Side-chain substitutions in a minibinder against a HicB-like antitoxin

The starting design is a 94-residue minibinder that lays its second and third helices against a bacterial protein containing a HicB-like antitoxin domain. All structures and effects on binding described here are predicted by computation, and none has been measured.

The target sequence, which may be one domain of the full protein, is: MKGQKTIHSYSVFYETARGGGYVAYVPTLPGCHTQGETLEEAEKNIREAVELYLESMTLHNESIPQESKSFQSTIYIPTPLRTF

The starting binder is: SFREYMAKVNQNIKDFMIRLTDILLEQPDISEERKKRIINVMNNAATVLIARLEEGGYPQEVILFMADFFANFFKGDPEGEETLKKLKEFLKNV

The two are predicted to dock like this:
Amino acid sequence: MKGQKTIHSYSVFYETARGGGYVAYVPTLPGCHTQGETLEEAEKNIREAVELYLESMTLHNESIPQESKSFQSTIYIPTPLRTF
Amino acid sequence: SFREYMAKVNQNIKDFMIRLTDILLEQPDISEERKKRIINVMNNAATVLIARLEEGGYPQEVILFMADFFANFFKGDPEGEETLKKLKEFLKNV
Repeated sequence: MKGQKTIHSYSVFYETARGGGYVAYVPTLPGCHTQGETLEEAEKNIREAVELYLESMTLHNESIPQESKSFQSTIYIPTPLRTF
Repeated sequence: SFREYMAKVNQNIKDFMIRLTDILLEQPDISEERKKRIINVMNNAATVLIARLEEGGYPQEVILFMADFFANFFKGDPEGEETLKKLKEFLKNV
């Protein structure tokens, strides 16, 4: 009987590309980046890139990198701003 | 001109990607489905690499990390490893 599978999670960052479209990348996986004309396409493509990256590591008995815990928040700045 | 220089750089990168694709397609131990997945992922990554070189302002270390991404698919393949070594040498001089 096999135990529960490990789930690997990675933060994905998206940027608008000059000329249109999007770049997606995963900082924890060096060099793992892709592009797409839409956010949906870029998300699909980065998922495929990550899967292939990890599959290659597994095939070569390499340790899967773990992402450090991270936190984010949102602050709200009312307008008008003070301008001296 | 810078535009003419970058067009030559872009063509060199495309030639490296064609070479890597040819090496991958000759691998007998990789399924056709997996080859197609790898080719698609590499082509998308190469598009970003070219765009970042054209934009400029990225540290060489970042550019070389992007090239190392391709190496993941050619571990244990001497022809692929040599081609990637040459690509990285080329990128160091861009």

Along binder helix 2, R34 and R37 form salt bridges with target E55, and R37 also pairs with target E48. Binder R37, I38 and V41 gather around L52 on a target helix, while N44, T47 and V48 meet the target's strands and R52 pairs with target E15. From binder helix 3, M66, F69, N72 and F73 reach target H33, Y53, S56 and L52, among other residues. Just beyond, binder K75 forms a salt bridge with target E62.

Each mutant is compared with the template, meaning the best design so far. A substitution is carried forward only when its mutant becomes the template.

The first mutant, F65N, replaces a helix 3 phenylalanine that only grazes target P30 and G31. Predicted affinity is much higher, and this becomes the template. The asparagine rests against P30. A likely explanation is that the bulky ring fits poorly beside this target loop, offering little contact for the room it takes.

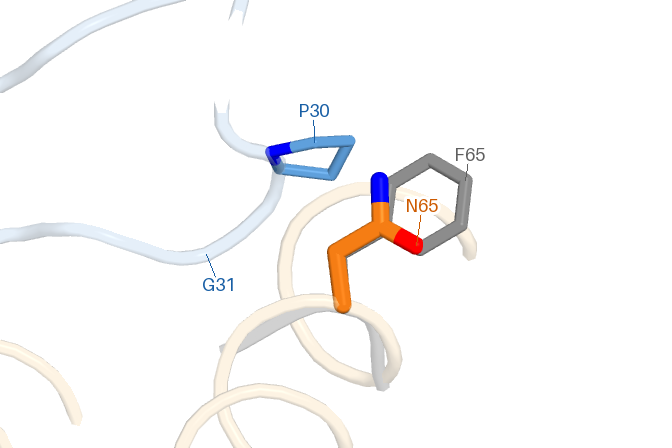
F65N beside target P30 and G31, with the old side chain in gray, the new one in orange and target residues in blue. Here and below, any dashes link polar atoms that lie close in one sampled model; the discussion ignores those that don't recur across predictions.

M66F changes the neighboring methionine, which lies against target H33. Computed binding goes up, and F66 joins N65 in the template. The phenylalanine also contacts H33, while binder R52 loses a hydrogen bond to that histidine. A flat, rigid ring may cover the imidazole better than a flexible methionine does, with less freedom to give up on binding.

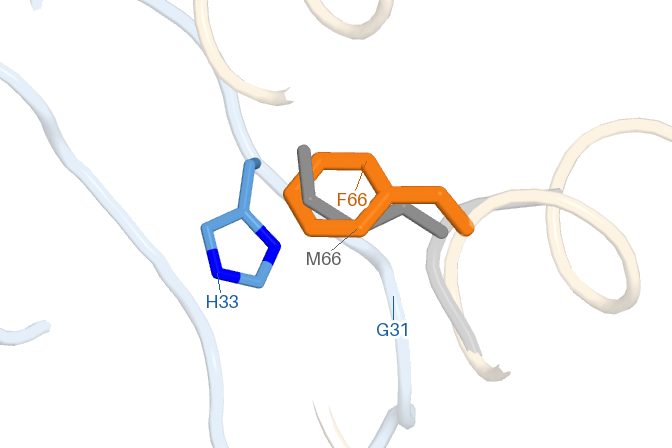
M66F with target G31 and H33.

D77I puts a hydrophobic side chain in place of a loop aspartate that has no persistent contact with the target. The substitution is predicted to be neutral and is not kept. Isoleucine finds no lasting partner either, which probably explains why so large a change in chemistry matters so little.

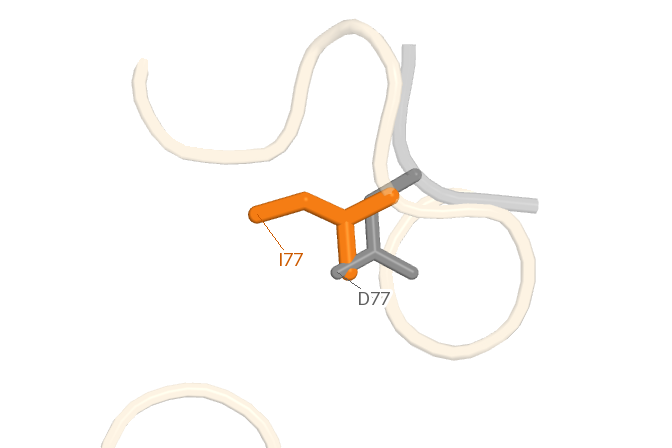
D77I, with no target residue near enough to draw.

N65S/N72E replaces two helix 3 asparagines. N65 touches target P30, while N72 lies against target Y53, hydrogen-bonds to its backbone and has a backbone hydrogen bond with target S56. The pair is superior by the score, so the template now carries S65, F66 and E72. The serine keeps the P30 contact and adds a hydrogen bond to the backbone of target G31. The glutamate spreads across target Y53, S56 and M57, retains the backbone bond with S56, and adds hydrogen bonds to S56, H60 and the M57 backbone. These contacts may outweigh repulsion from nearby target E62, although this mutant does not separate the two substitutions.

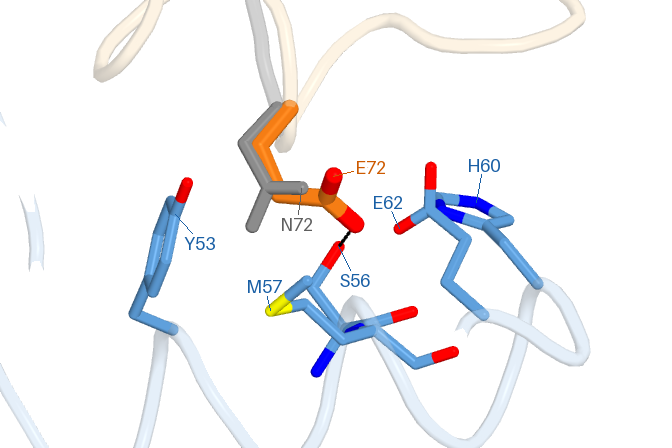
N72E among target Y53, S56, M57, H60 and E62.

In I38V/N44T, the original isoleucine touches target L52, and the asparagine sits against target T34 while hydrogen-bonding to T34 and Q35. Predicted affinity is lower. V38 still reaches L52, and T44 touches both strand residues but makes neither hydrogen bond. Binder R34 also loses contact with target L52, as does binder V41 with target E48. The missing hydrogen bonds are a plausible cause, but the smaller side chain at 38 may contribute.

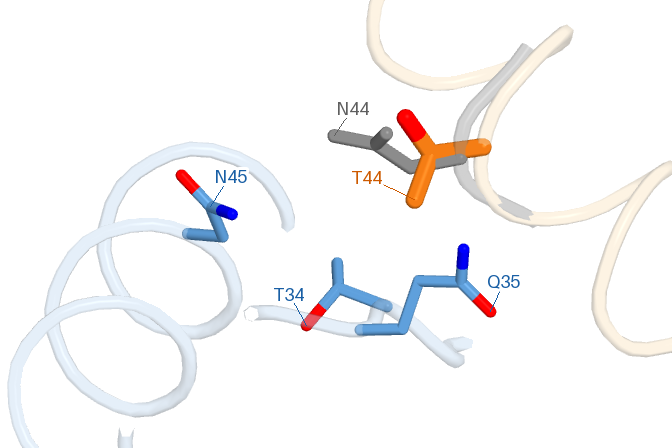
N44T with target T34, Q35 and N45.

V41E introduces a charge where valine nestles among target E48, A49 and L52. Computed binding goes down sharply. The glutamate keeps those neighbors, touches target N45 and hydrogen-bonds to target T34, but farther away binder E72 loses its hydrogen bonds to target S56 and H60. Confining a carboxylate in a largely nonpolar site next to the acidic E48 probably costs more than a new hydrogen bond can repay.

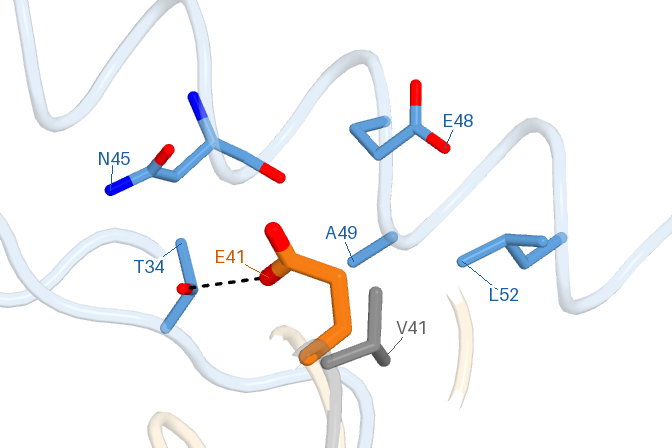
V41E with target T34, N45, E48, A49 and L52.

E55Q/F66Y combines two conservative substitutions, at binder E55, which leans on target R18, and at F66, which lies against target H33. This mutant is inferior by the score. Both new residues keep the same partners, and binder R34 slips off target L52, so the contacts offer no clear explanation. Losing a negative charge near an arginine could be responsible, as could the need to accommodate a hydroxyl group.

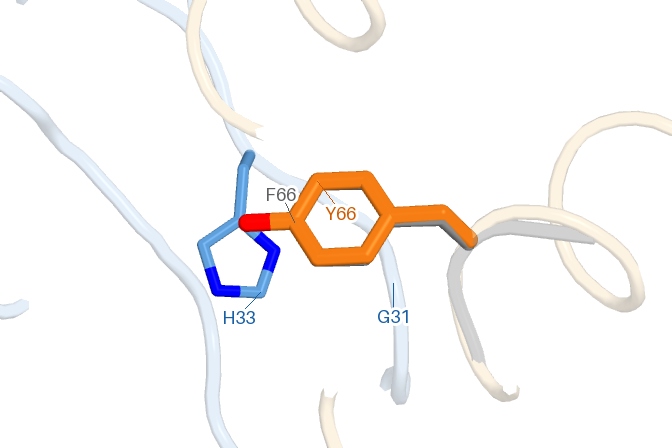
F66Y beside target G31 and H33.

N44L exchanges the amide that hydrogen-bonds to target T34 and Q35 for a hydrocarbon of similar shape. It is predicted to be strongly deleterious. The mutant cannot be placed reliably on the target, so its contacts are unknown. Since a leucine side chain cannot form hydrogen bonds, the result suggests that this site needs the polar atoms of asparagine as well as its shape.

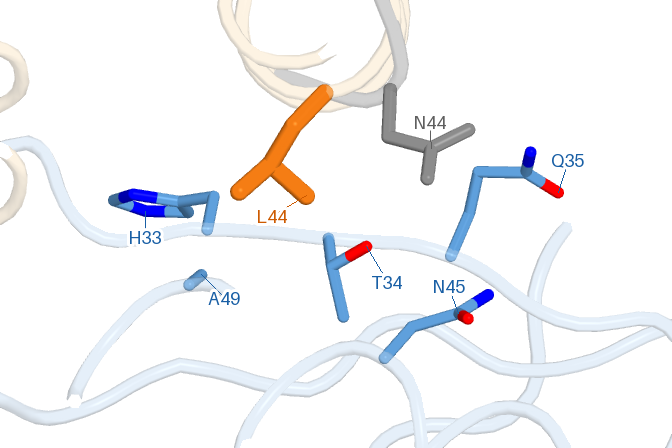
N44L laid onto the template's pose, with target H33, T34, Q35, N45 and A49.

N44Q keeps the amide that serves target T34 and Q35 but sets it one methylene farther out. Computed binding goes down. The glutamine still touches T34, yet now hydrogen-bonds to the Q35 backbone and to target N45. Binder V48 loses contact with T34 and Q35, while binder R37 gains packing against target E48. The longer side chain appears to find its new partners at the expense of the fit along the strand.

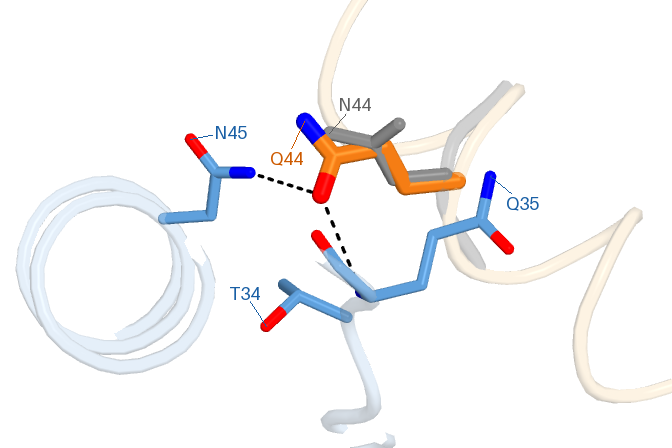
N44Q with target T34, Q35 and N45.

K14E/R52M alters a helix 1 lysine with no regular target partner and the arginine that pairs with target E15. Predicted affinity is essentially unchanged, and the template stays as it is. Binder E14 makes no lasting contact, and M52 merely brushes target H33. Unless the two effects cancel, the salt bridge seems to contribute little, as is common for ion pairs that compete with water.

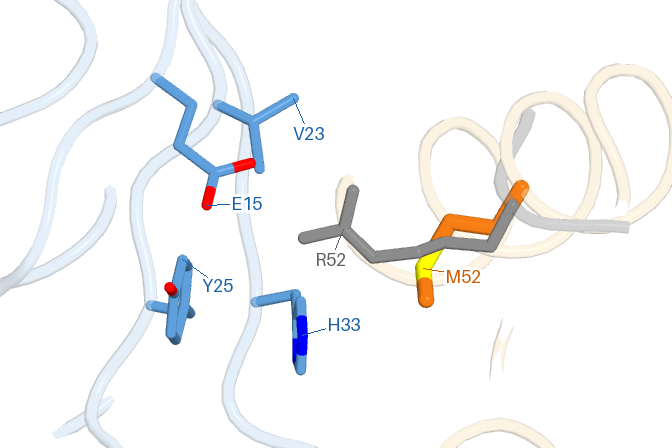
R52M with target E15, V23, Y25 and H33.

R37V/E72K removes the arginine that bridges target E48 and E55 and touches L52, and reverses the charge of the glutamate bonded to target S56, M57 and H60. The combination is predicted to be deleterious. V37 retains only the L52 contact. K72 keeps its contact with target Y53 and the backbone bond with S56, and gains a salt bridge to target E62, but the other hydrogen bonds disappear. Binder F73 also loses contact with Y53 and S56. The new ion pair apparently cannot offset these losses, whose cost cannot be assigned to either site alone.

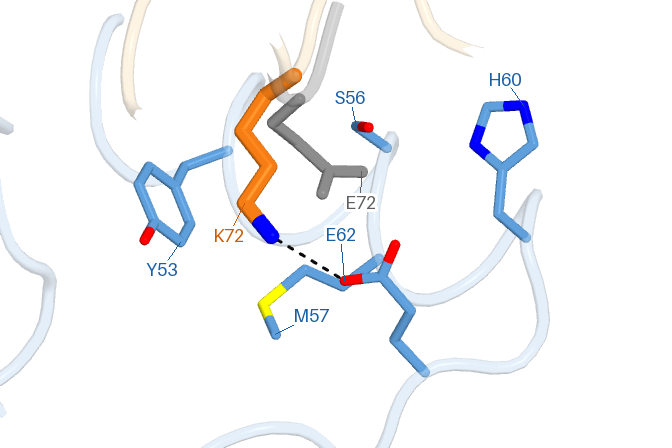
E72K among target Y53, S56, M57, H60 and E62.

V48F enlarges a valine seated against target V23, H33, T34 and Q35. The mutant is far inferior by the score. Despite its size, phenylalanine touches only V23 and H33. The ring is probably too large for the space between the binder helix and the target strands, so it cannot settle against T34 and Q35 as valine does.

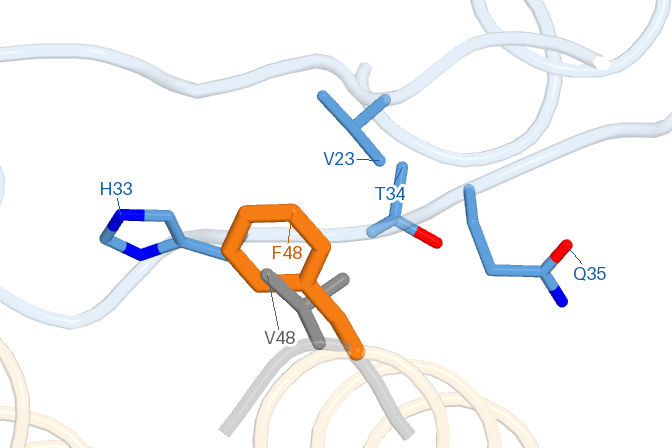
V48F against target V23, H33, T34 and Q35.

In F69S/E72F, the outgoing phenylalanine covers target G31, C32 and Y53, and the outgoing glutamate contacts target Y53, S56, M57 and H60. Predicted affinity is much lower. S69 touches G31 and Y53 and hydrogen-bonds to the G31 backbone, but no longer reaches C32. F72 rests on Y53 and M57, with a backbone hydrogen bond to H60. Reduced nonpolar coverage at 69 and the loss of the glutamate's side-chain hydrogen bonds could each account for the decline.

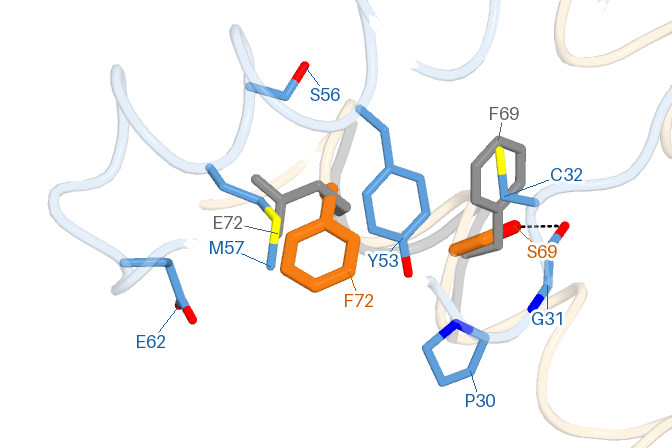
F69S/E72F with target P30, G31, C32, Y53, S56, M57 and E62.

S65E replaces the serine that touches target P30 and hydrogen-bonds to the G31 backbone. Computed binding holds about level, and serine is retained. The glutamate keeps the P30 contact without the hydrogen bond. Its flexibility may let the charged end stay in water, making its extra length tolerable.

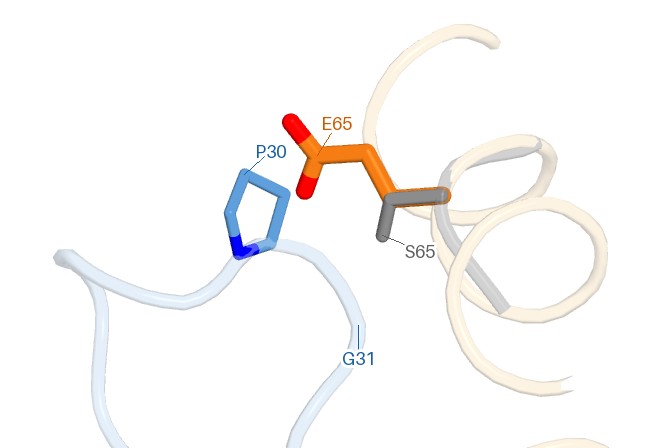
S65E beside target P30 and G31.

A45K/S65L enlarges two small binder residues, an alanine in glancing contact with target H33 and the serine beside target P30 and G31. Together they are predicted to be highly deleterious. No dependable model of the complex emerges, so contacts cannot identify the cause. Lysine may crowd the interface near H33, or leucine may fit poorly at 65, as phenylalanine seems to.

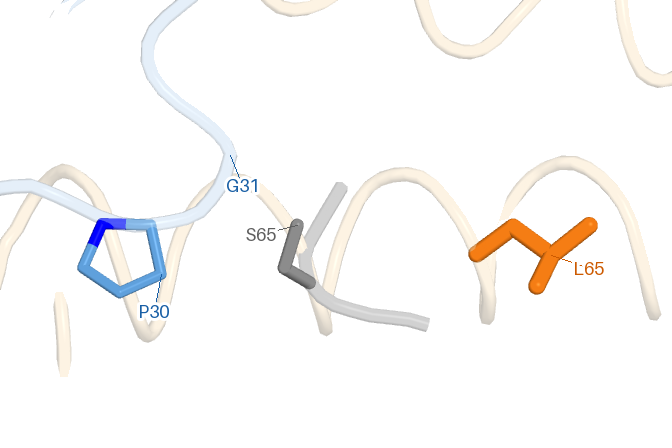
S65L laid onto the template's pose, with target P30 and G31.

S65A removes only the hydroxyl from the serine that meets target P30 and the G31 backbone. The mutant is equivalent by the score and is not adopted. Alanine still touches P30. Together with S65E, this suggests that the hydrogen bond is dispensable, even though it looks like an obvious asset in the model of N65S/N72E.

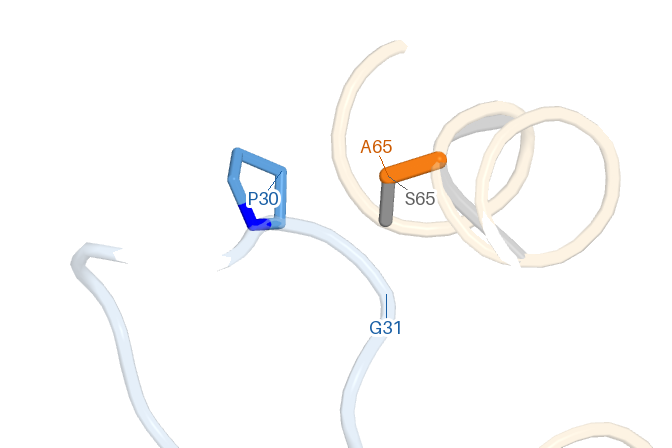
S65A beside target P30 and G31.

V41N/V48Y replaces two helix 2 valines, the first in contact with target E48, A49 and L52 and the second with target V23, H33, T34 and Q35. Computed binding goes down steeply. N41 keeps A49 and L52, while Y48 keeps only V23 and H33. Their separate effects are unknown, but the result agrees with the single substitutions, which suggest that polarity suits position 41 poorly and that an aromatic ring is too large at 48.

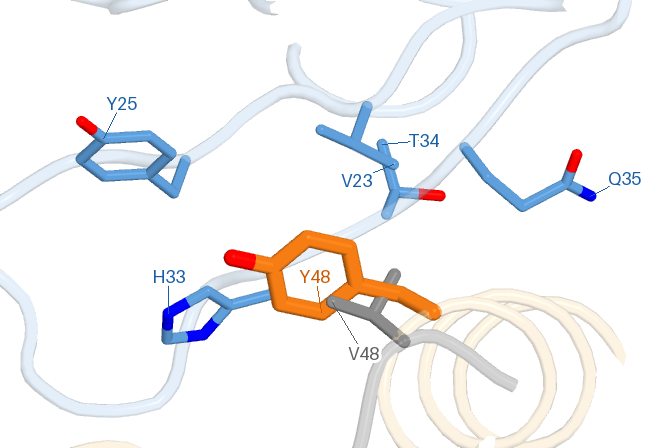
V48Y with target V23, Y25, H33, T34 and Q35.

The best design of the series is the template established by N65S/N72E. It differs from the start by F65S/M66F/N72E, has much higher predicted affinity, and forms a confidently modelled interface.

Its sequence is: SFREYMAKVNQNIKDFMIRLTDILLEQPDISEERKKRIINVMNNAATVLIARLEEGGYPQEVILSFADFFAEFFKGDPEGEETLKKLKEFLKNV

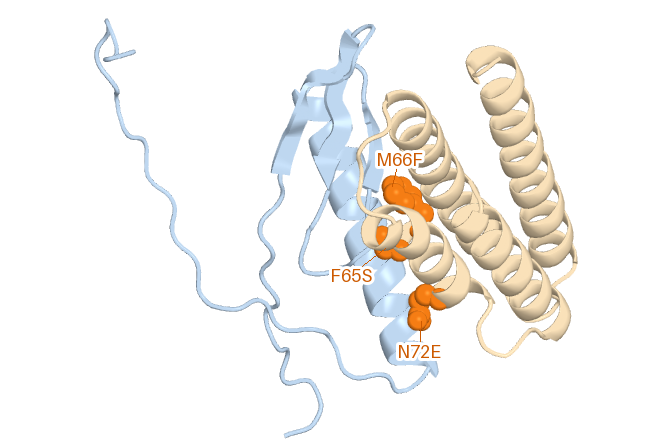
The whole final complex, with the target in pale blue, the binder in pale orange and side chains that differ from the start as orange spheres.

Against this target, the predictions favor a binder whose helix 2 carries compact, closely fitting side chains. Valine suits position 41, against target A49 and L52, and position 48, against the strands. Between them, asparagine at 44 hydrogen-bonds to target T34 and Q35 and is preferred to both the longer glutamine and the nonpolar leucine. Arginine at 37 complements target E48 and E55, though its support comes from a double mutant.

On helix 3, the predictions favor phenylalanine at 66 against target H33. On the less direct evidence of paired substitutions, they also favor phenylalanine at 69 across target G31, C32 and Y53, and glutamate at 72 for hydrogen bonds around target S56 and H60. Binder position 65 accepts serine, alanine or glutamate about equally, and positions 14, 52 and 77 appear tolerant of the changes tried. The features to avoid are a negative charge at 41, a change of length or polarity at 44, and aromatic bulk at 48 or 65, along with enlarging 45 and 65 together.